# Stepwise substitutions in a minibinder against a Pseudomonas antitoxin-domain protein

The target is an antitoxin Xre/MbcA/ParS-like toxin-binding domain-containing protein from Pseudomonas.

Target sequence: MQPEQRNAVALRAAMTVLEQWKASPGQIQDILQIPAGNLDLSQEQLHRISIVLNIHEVLRTVFENPLNVYGFPAMKNDNPFFCGKSPLEVMAQGDMASLQATLKHVESLMNNGGW

Starting binder sequence: NNFPFSEKVLKLILELGIPEVKEKFPGDKSFEKEVEEVLKTKGVEETIVWVQKRYQEQLAKARAQ

Here is the predicted structure of the unmutated complex.
Amino acid sequence: MQPEQRNAVALRAAMTVLEQWKASPGQIQDILQIPAGNLDLSQEQLHRISIVLNIHEVLRTVFENPLNVYGFPAMKNDNPFFCGKSPLEVMAQGDMASLQATLKHVESLMNNGGW
Amino acid sequence: NNFPFSEKVLKLILELGIPEVKEKFPGDKSFEKEVEEVLKTKGVEETIVWVQKRYQEQLAKARAQ
Repeated sequence: MQPEQRNAVALRAAMTVLEQWKASPGQIQDILQIPAGNLDLSQEQLHRISIVLNIHEVLRTVFENPLNVYGFPAMKNDNPFFCGKSPLEVMAQGDMASLQATLKHVESLMNNGGW
Repeated sequence: NNFPFSEKVLKLILELGIPEVKEKFPGDKSFEKEVEEVLKTKGVEETIVWVQKRYQEQLAKARAQ
């Protein structure tokens, strides 16, 4: 199998998640930064896919209700990191630090129950 | 390797990036376990081919009945 074929499967998975989160086409482009039809993905683009999928996997662990799993990224969030923006809006800023910090925040939700 | 995903993320890629997995084998714990074993043994590329072949085999069985 050519590398582009496995890249297409990974990209489709990330697209599925982002569409379930109700991300706009512009938000998807800003988050992934992958031009339409391009399957020769850089390591950074693969890392962006990985962050999206990791966020989704953590949300599936934290929430039992699918409406919360898919709804959380679209909801405005008053946490100091988000400052009233949704996780999607923060991720759509497009810098890697915003993506990584969103993942870190979501991972912190897993840890709050370990008392 | 140029496909830098953890095993957990690879499972999610296979679940969501191959529509036939989700639509044709929902909740099939035996199939999910087979996919996991193939992934560990053969890697992601061969697992994609294996899943697609398995789907074609199920279609052939259904048509024969």

All structures and outcomes here are computed, so designs are judged on predictions and not on measured affinities.

## Step 1: p.Gln52Glu/p.Lys53Gln

Gln52 and Lys53, in the binder's third helix, have no steady contact with the target. With both replaced, predicted affinity is higher, and the pair is carried forward.

Glu52 touches target Met1 and Val9 and forms a salt bridge with target Arg12, while Gln53 stays unengaged. Binder Glu20 and Tyr55 also reach that arginine. Pairing its positive charge with carboxylates is the likely benefit, although neither substitution is tested alone.

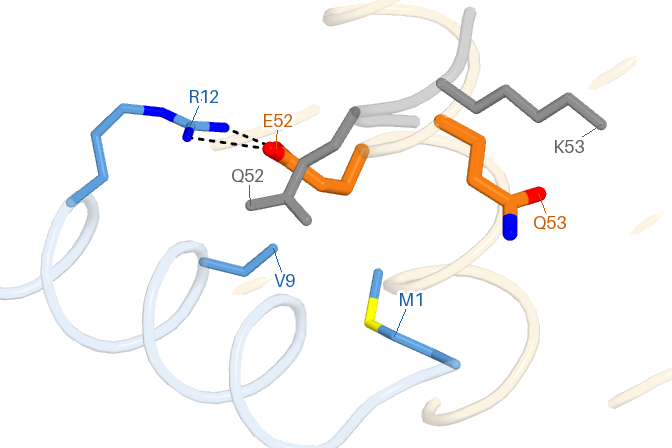
p.Gln52Glu/p.Lys53Gln near target Met1, Val9 and Arg12, with the old binder overlaid on the new pose, old side chains gray, new ones orange and target residues blue. Throughout, dashed lines are the polar contacts of just the one model drawn; the text goes by what most predictions agree on, which may be fewer bonds.

## Step 2: p.Glu15Thr/p.Val49Glu

Binder Glu15, in the first helix, forms a salt bridge with target Arg60, and Val49, in the third, rests against target Met1. Predicted affinity falls relative to the step 1 design.

Neither new residue holds a contact, the pose shifts, and binder Glu20 loses its bridge to target Arg12. The two lost charge pairs may account for the drop.

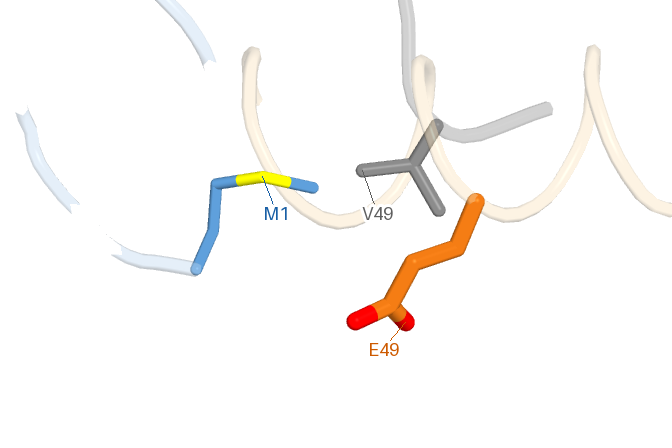
p.Val49Glu near target Met1, with the old binder overlaid on the new pose.

## Step 3: p.Glu15Tyr/p.Glu20Leu

These first-helix glutamates of the binder pair with target Arg60 and Arg12, respectively. The variant has lower predicted affinity than the best design so far.

Tyr15 lies against target Arg60, and Leu20 only grazes target Arg12 and Thr16. Neutral side chains can touch an arginine but cannot balance its charge, which probably matters here.

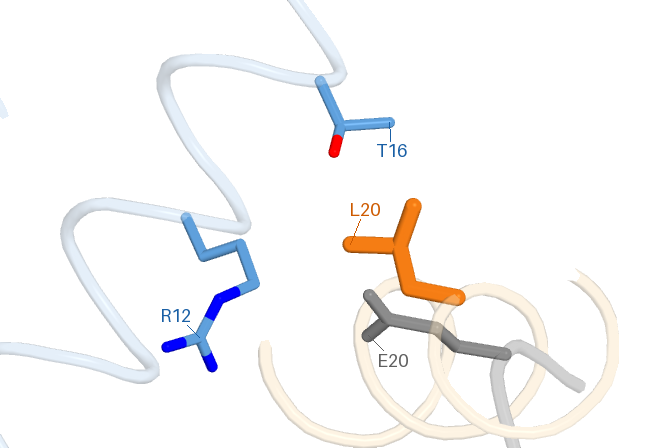
p.Glu20Leu beside target Arg12 and Thr16.

## Step 4: p.Leu12Phe/p.Glu15Met

In the binder's first helix, Leu12 sits against target Leu53 and His56, and Glu15 bridges to target Arg60. Predicted affinity falls sharply.

No reliable pose emerges, so new contacts cannot be assigned. Methionine removes the charge, and a rigid phenyl ring may not fit the leucine's space, but both explanations are tentative.

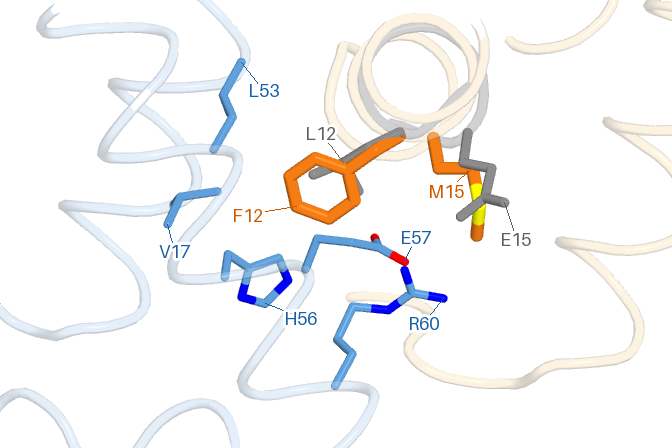
p.Leu12Phe/p.Glu15Met with target Val17, Leu53, His56, Glu57 and Arg60.

## Step 5: p.Phe3Tyr/p.Phe5Trp

In the binder's N-terminal loop, Phe3 touches target Arg6, and Phe5 lies against target Ala10, Ile49 and Ser50. Predicted affinity rises substantially, and this becomes the best design so far, retaining the step 1 pair.

Tyr3 occupies a different site, against target Leu46, His47 and Ser50. Trp5 keeps the phenylalanine's contacts, adds target Leu46 and hydrogen-bonds to target Asn7. Binder Asn1 gains hydrogen bonds to target Asn7 and the Leu41 backbone. Aromatic rings with polar groups seem to suit this mixed surface and seat the whole loop, though their separate contributions are unknown.

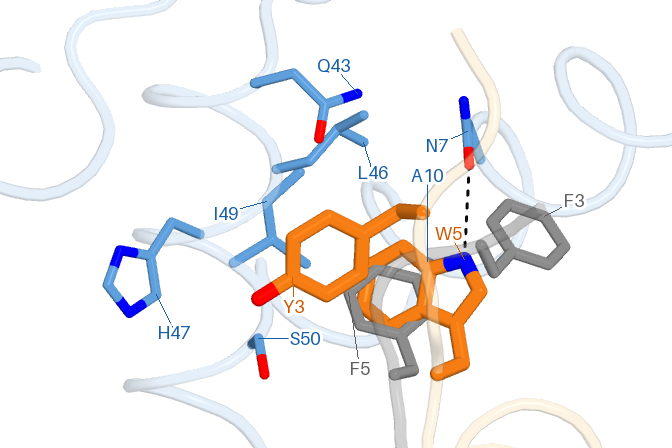
p.Phe3Tyr/p.Phe5Trp with target Asn7, Ala10, Gln43, Leu46, His47, Ile49 and Ser50.

## Step 6: p.Glu23Asp/p.Leu39Lys

Binder Glu23 and Leu39, in the first and second helices, make no lasting target contact. Predicted affinity is essentially unchanged, and the step 5 design stays in place.

Asp23 and Lys39 are likewise clear of the target, which probably explains the tolerance.

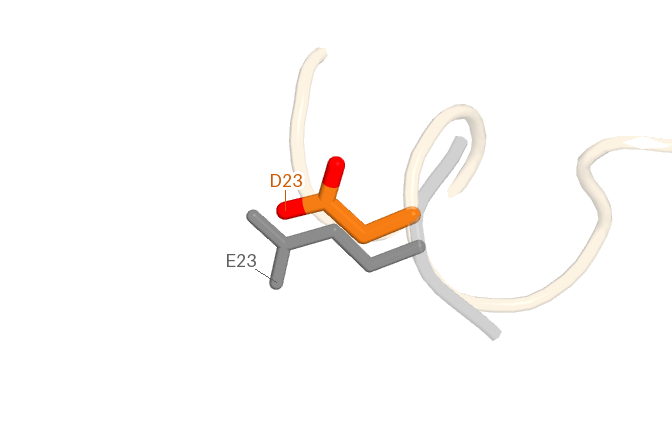
p.Glu23Asp, with no target residue near enough to draw.

## Step 7: p.Ser6Pro/p.Gly27Glu

Ser6 and Gly27 lie in binder loops, neither in steady contact with the target. Predicted affinity is much lower.

Pro6 brushes target Ser50, and Glu27 touches no target residue. Binder Asn2 loses its backbone hydrogen bond to target Gln43, while binder Lys8 gains a hydrogen bond to target Asn54. These changes hardly explain so large a drop. Adding proline and removing glycine both restrict the backbone and may strain the loops.

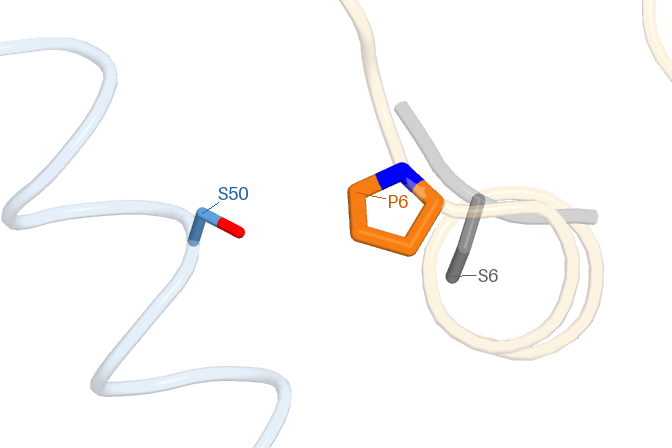
p.Ser6Pro beside target Ser50.

## Step 8: p.Asn1Ser/p.Glu20Asp

Binder Asn1 hydrogen-bonds to target Asn7 and the Leu41 backbone, while Glu20 lies along target Arg12 and pairs with its charge. The substitutions bring a steep fall in predicted affinity.

Ser1 keeps only the backbone hydrogen bond to target Asn7, and Asp20 has no stable partner. Both side chains are shorter, so lost reach is a likely cause. A negative charge alone does not preserve the bridge.

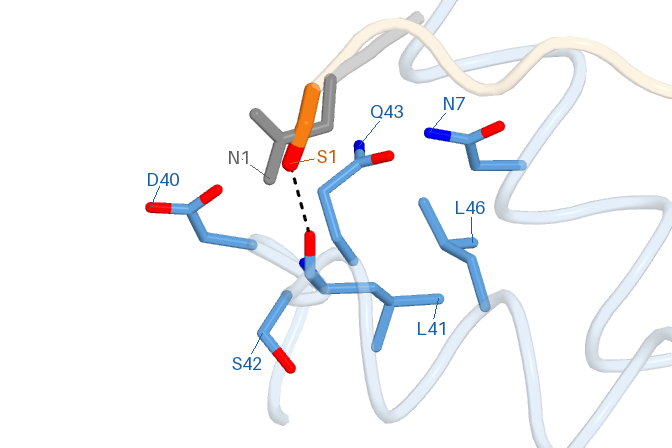
p.Asn1Ser with target Asn7, Asp40, Leu41, Ser42, Gln43 and Leu46.

## Step 9: p.Ser6Pro/p.Lys8Ser

Binder Ser6 has no regular partner, whereas Lys8, in the first helix, touches target Glu57. Predicted affinity is lower than for the best design so far.

Pro6 again skims target Ser50, and Ser8 loses the lysine's contact. Removing a positive charge near a glutamate may cost something. Proline 6 is also suspect, since both variants carrying it lose ground.

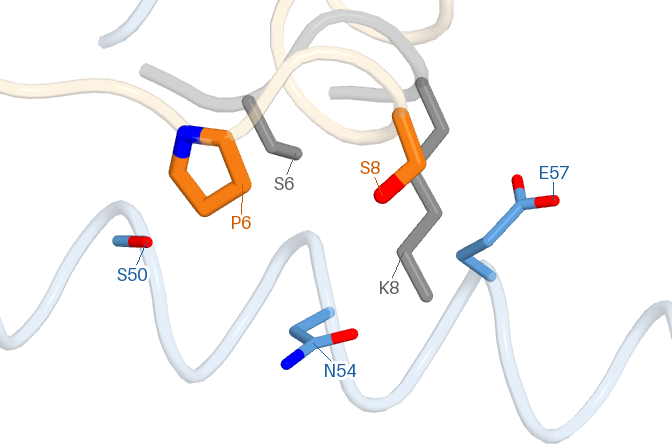
p.Ser6Pro/p.Lys8Ser with target Ser50, Asn54 and Glu57.

## Step 10: p.Gly17Trp/p.Tyr55Phe

Gly17, in the binder's first helix, just reaches target Val9, and Tyr55, in the third, leans on target Arg12. Predicted affinity falls a long way.

Trp17 contacts both target residues, but Phe55 scarcely meets the arginine, and binder Glu20 no longer packs along it. The bulky indole may crowd this site, or the missing tyrosine hydroxyl may matter.

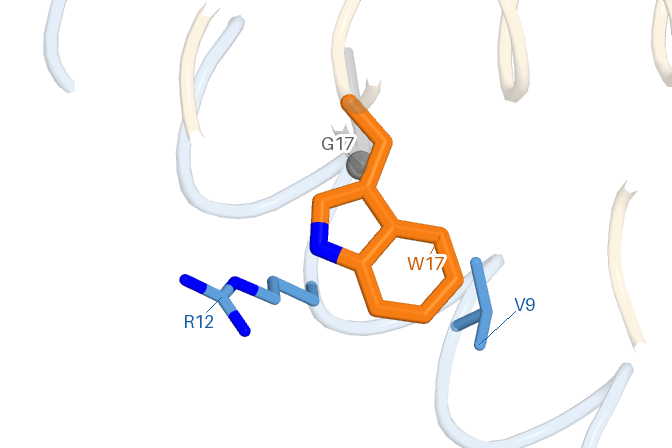
p.Gly17Trp beside target Val9 and Arg12.

## Step 11: p.Ile13Tyr/p.Glu20Lys

In the binder's first helix, Ile13 nestles among target Val9, Ala10 and Leu53, and Glu20 bridges to target Arg12. The result is far lower predicted affinity.

Tyr13 touches target Val9, Arg12 and Ala13 and hydrogen-bonds to the arginine, while Lys20 pairs with target Glu19. Both Tyr13 and binder Leu12 are out of contact with target Leu53. The new polar interactions apparently cannot replace that hydrophobic packing and the original bridge.

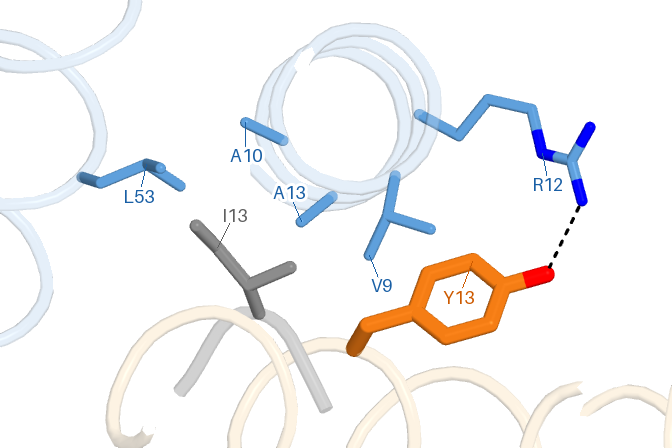
p.Ile13Tyr with target Val9, Ala10, Arg12, Ala13 and Leu53.

## Step 12: p.Ile48Trp/p.Gln53Thr

In the binder's third helix, Ile48 contacts target Arg6 and Val9, and Gln53 grazes target Gln5. Predicted affinity is markedly lower.

Trp48 keeps both contacts and adds target Met1, while Thr53 has none. Binder Val49 loses target Gln2 and Gln5, and binder Glu52 loses target Gln5 but gains target Met1 and Arg6. The larger ring may disturb how the helices meet, and threonine is also less favorable in a helix.

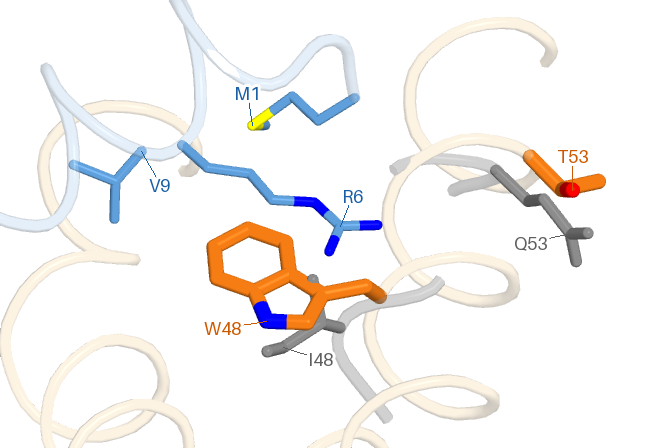
p.Ile48Trp/p.Gln53Thr near target Met1, Arg6 and Val9, with the old binder overlaid on the new pose.

## Step 13: p.Ile18Val/p.Pro19Gln

Neither of these residues in the binder's first helix holds a target contact. With the substitutions, predicted affinity falls.

Val18 and Gln19 also stay clear, yet binder Glu20, Ile48 and Val49 lose packing against target Arg12, Arg6 and Gln2, respectively. The cause is unclear and may be a change in the binder's own shape.

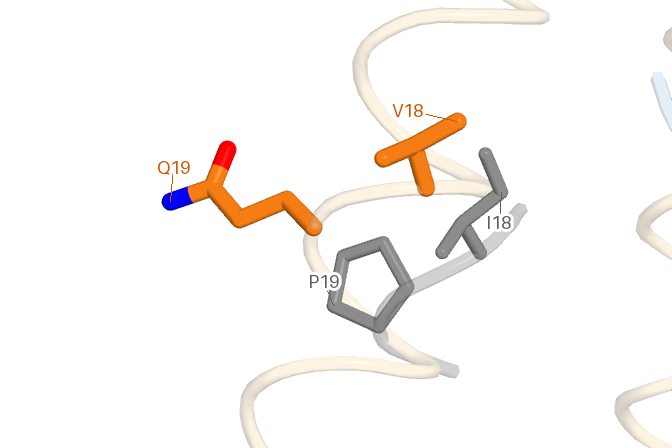
p.Ile18Val/p.Pro19Gln, with no target residue near enough to draw.

## Step 14: p.Asn2Gln/p.Tyr3Ser

Binder Asn2 touches target Pro3 and makes a backbone hydrogen bond to target Gln43. Tyr3 covers target Leu46, His47 and Ser50. Predicted affinity falls heavily.

Both replacements disengage, and the hydrogen bonds from binder Asn1 and Trp5 disappear too. The loop seems to work as a unit, perhaps braced by the tyrosine ring.

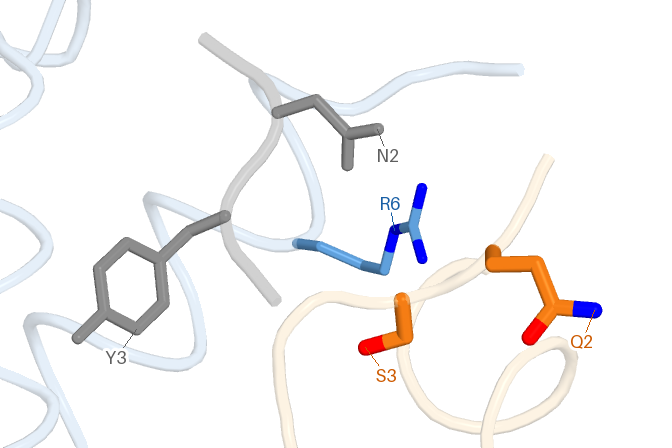
p.Asn2Gln/p.Tyr3Ser near target Arg6, with the old binder overlaid on the new pose.

## Step 15: p.Leu16Val/p.Val49Asn

Binder Leu16, in the first helix, meets target Ala13, and Val49, in the third, contacts target Gln2, Gln5 and Arg6. This pair has much lower predicted affinity.

Val16 touches target Ala13 and Thr16, but Asn49 retains only target Gln2. Valine at 49 probably fits against the carbon portions of those long polar side chains better than asparagine does. Shortening residue 16 may contribute as well.

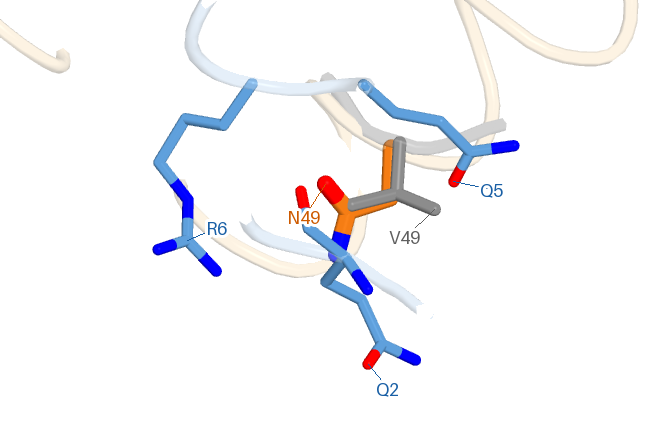
p.Val49Asn with target Gln2, Gln5 and Arg6.

## Step 16: p.Leu16Tyr/p.Glu52Asp

Binder Leu16 touches target Ala13, while Glu52 rests on target Gln5 and Val9 and bridges to target Arg12. Predicted affinity is considerably lower.

Tyr16 spreads over target Ala13, Thr16, Val17 and His56, with hydrogen bonds to target Thr16, His56 and Tyr70. Asp52 keeps the bridge and hydrogen-bonds to target Gln5. These contacts do not explain the loss. Binder Asn2, Leu12 and Glu20 each lose packing, so accommodating the pair may compromise the wider fit.

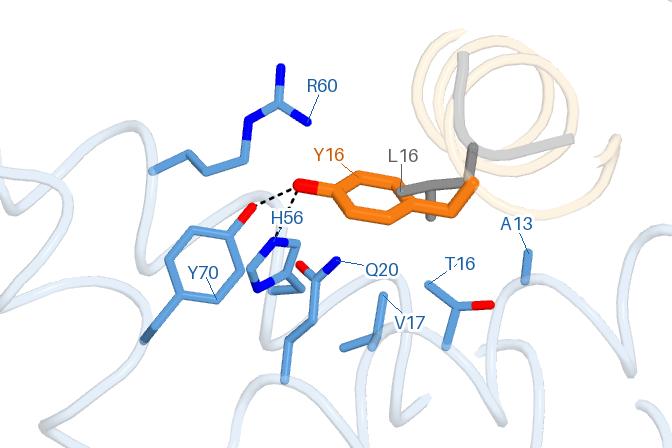
p.Leu16Tyr with target Ala13, Thr16, Val17, Gln20, His56, Arg60 and Tyr70.

## Step 17: p.Trp5Asn/p.Gln53Tyr

Binder Trp5 lies against target Ala10, Leu46, Ile49 and Ser50 and hydrogen-bonds to target Asn7, whereas Gln53 only brushes target Gln5. Predicted affinity falls steeply.

The complex has no dependable pose. Trading a broad aromatic surface for a small amide is the likelier cause, though Tyr53 cannot be excluded.

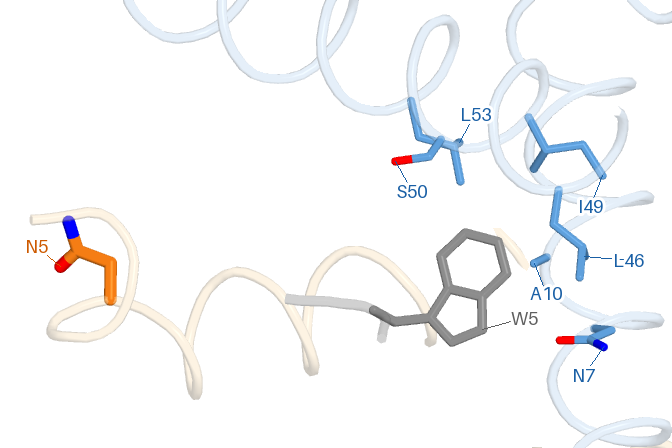
p.Trp5Asn overlaid on the earlier design's pose, with target Asn7, Ala10, Leu46, Ile49, Ser50 and Leu53.

## Step 18: p.Asn2Glu/p.Glu52Met

Binder Asn2 contacts target Pro3 and Gln43, and Glu52 touches target Gln5 and Val9 while pairing with target Arg12. Here predicted affinity is far lower.

The placement of the binder is again too uncertain to read contacts. Methionine cannot form the salt bridge, and glutamate may unsettle the N-terminal loop.

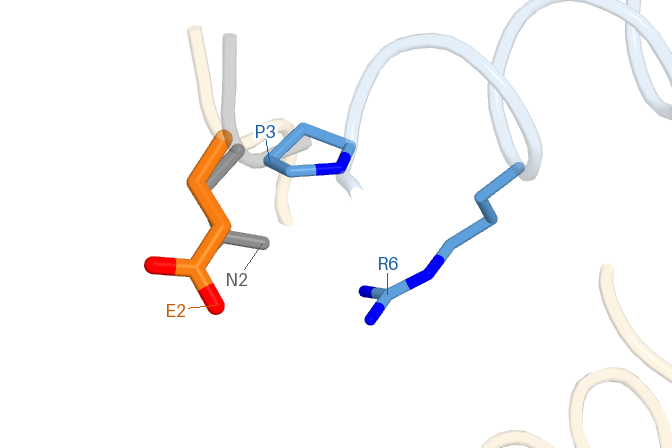
p.Asn2Glu near target Pro3 and Arg6.

## The final design

The best design overall comes from step 5 and carries p.Phe3Tyr/p.Phe5Trp/p.Gln52Glu/p.Lys53Gln. Its interface is modelled with confidence, and its predicted affinity is far higher than that of the starting binder.

Final binder sequence: NNYPWSEKVLKLILELGIPEVKEKFPGDKSFEKEVEEVLKTKGVEETIVWVEQRYQEQLAKARAQ

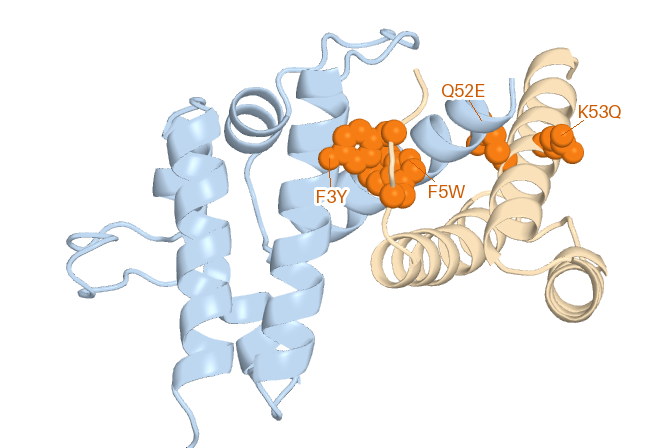
The final complex, with the target pale blue, the binder pale orange and side chains that differ from the start as orange spheres.

## What this target wants from a binder

Because substitutions come in pairs, preferences at single positions are inferences. The predictions favor an N-terminal loop with binder Tyr3 and Trp5 covering the target surface around Ala10, Leu46, His47, Ile49 and Ser50, supported by hydrogen bonds from binder Asn1, Asn2 and Trp5.

Along the helices, they favor medium-sized aliphatic side chains: binder Leu12 and Ile13 against target Leu53, Leu16 against target Ala13, and Ile48 and Val49 against the target's N-terminal helix. They also favor glutamates facing the arginines, with binder Glu15 at target Arg60 and binder Glu20 and Glu52 at target Arg12, where binder Tyr55 adds packing. Binder Glu45 pairs with target Arg6 but is never varied.

The predictions argue against shortening or neutralizing the tested glutamates at 15, 20 and 52, shrinking the loop aromatics, placing proline at 6, or putting aromatic rings at binder positions 12, 13, 16, 17 and 48, even where they add contacts.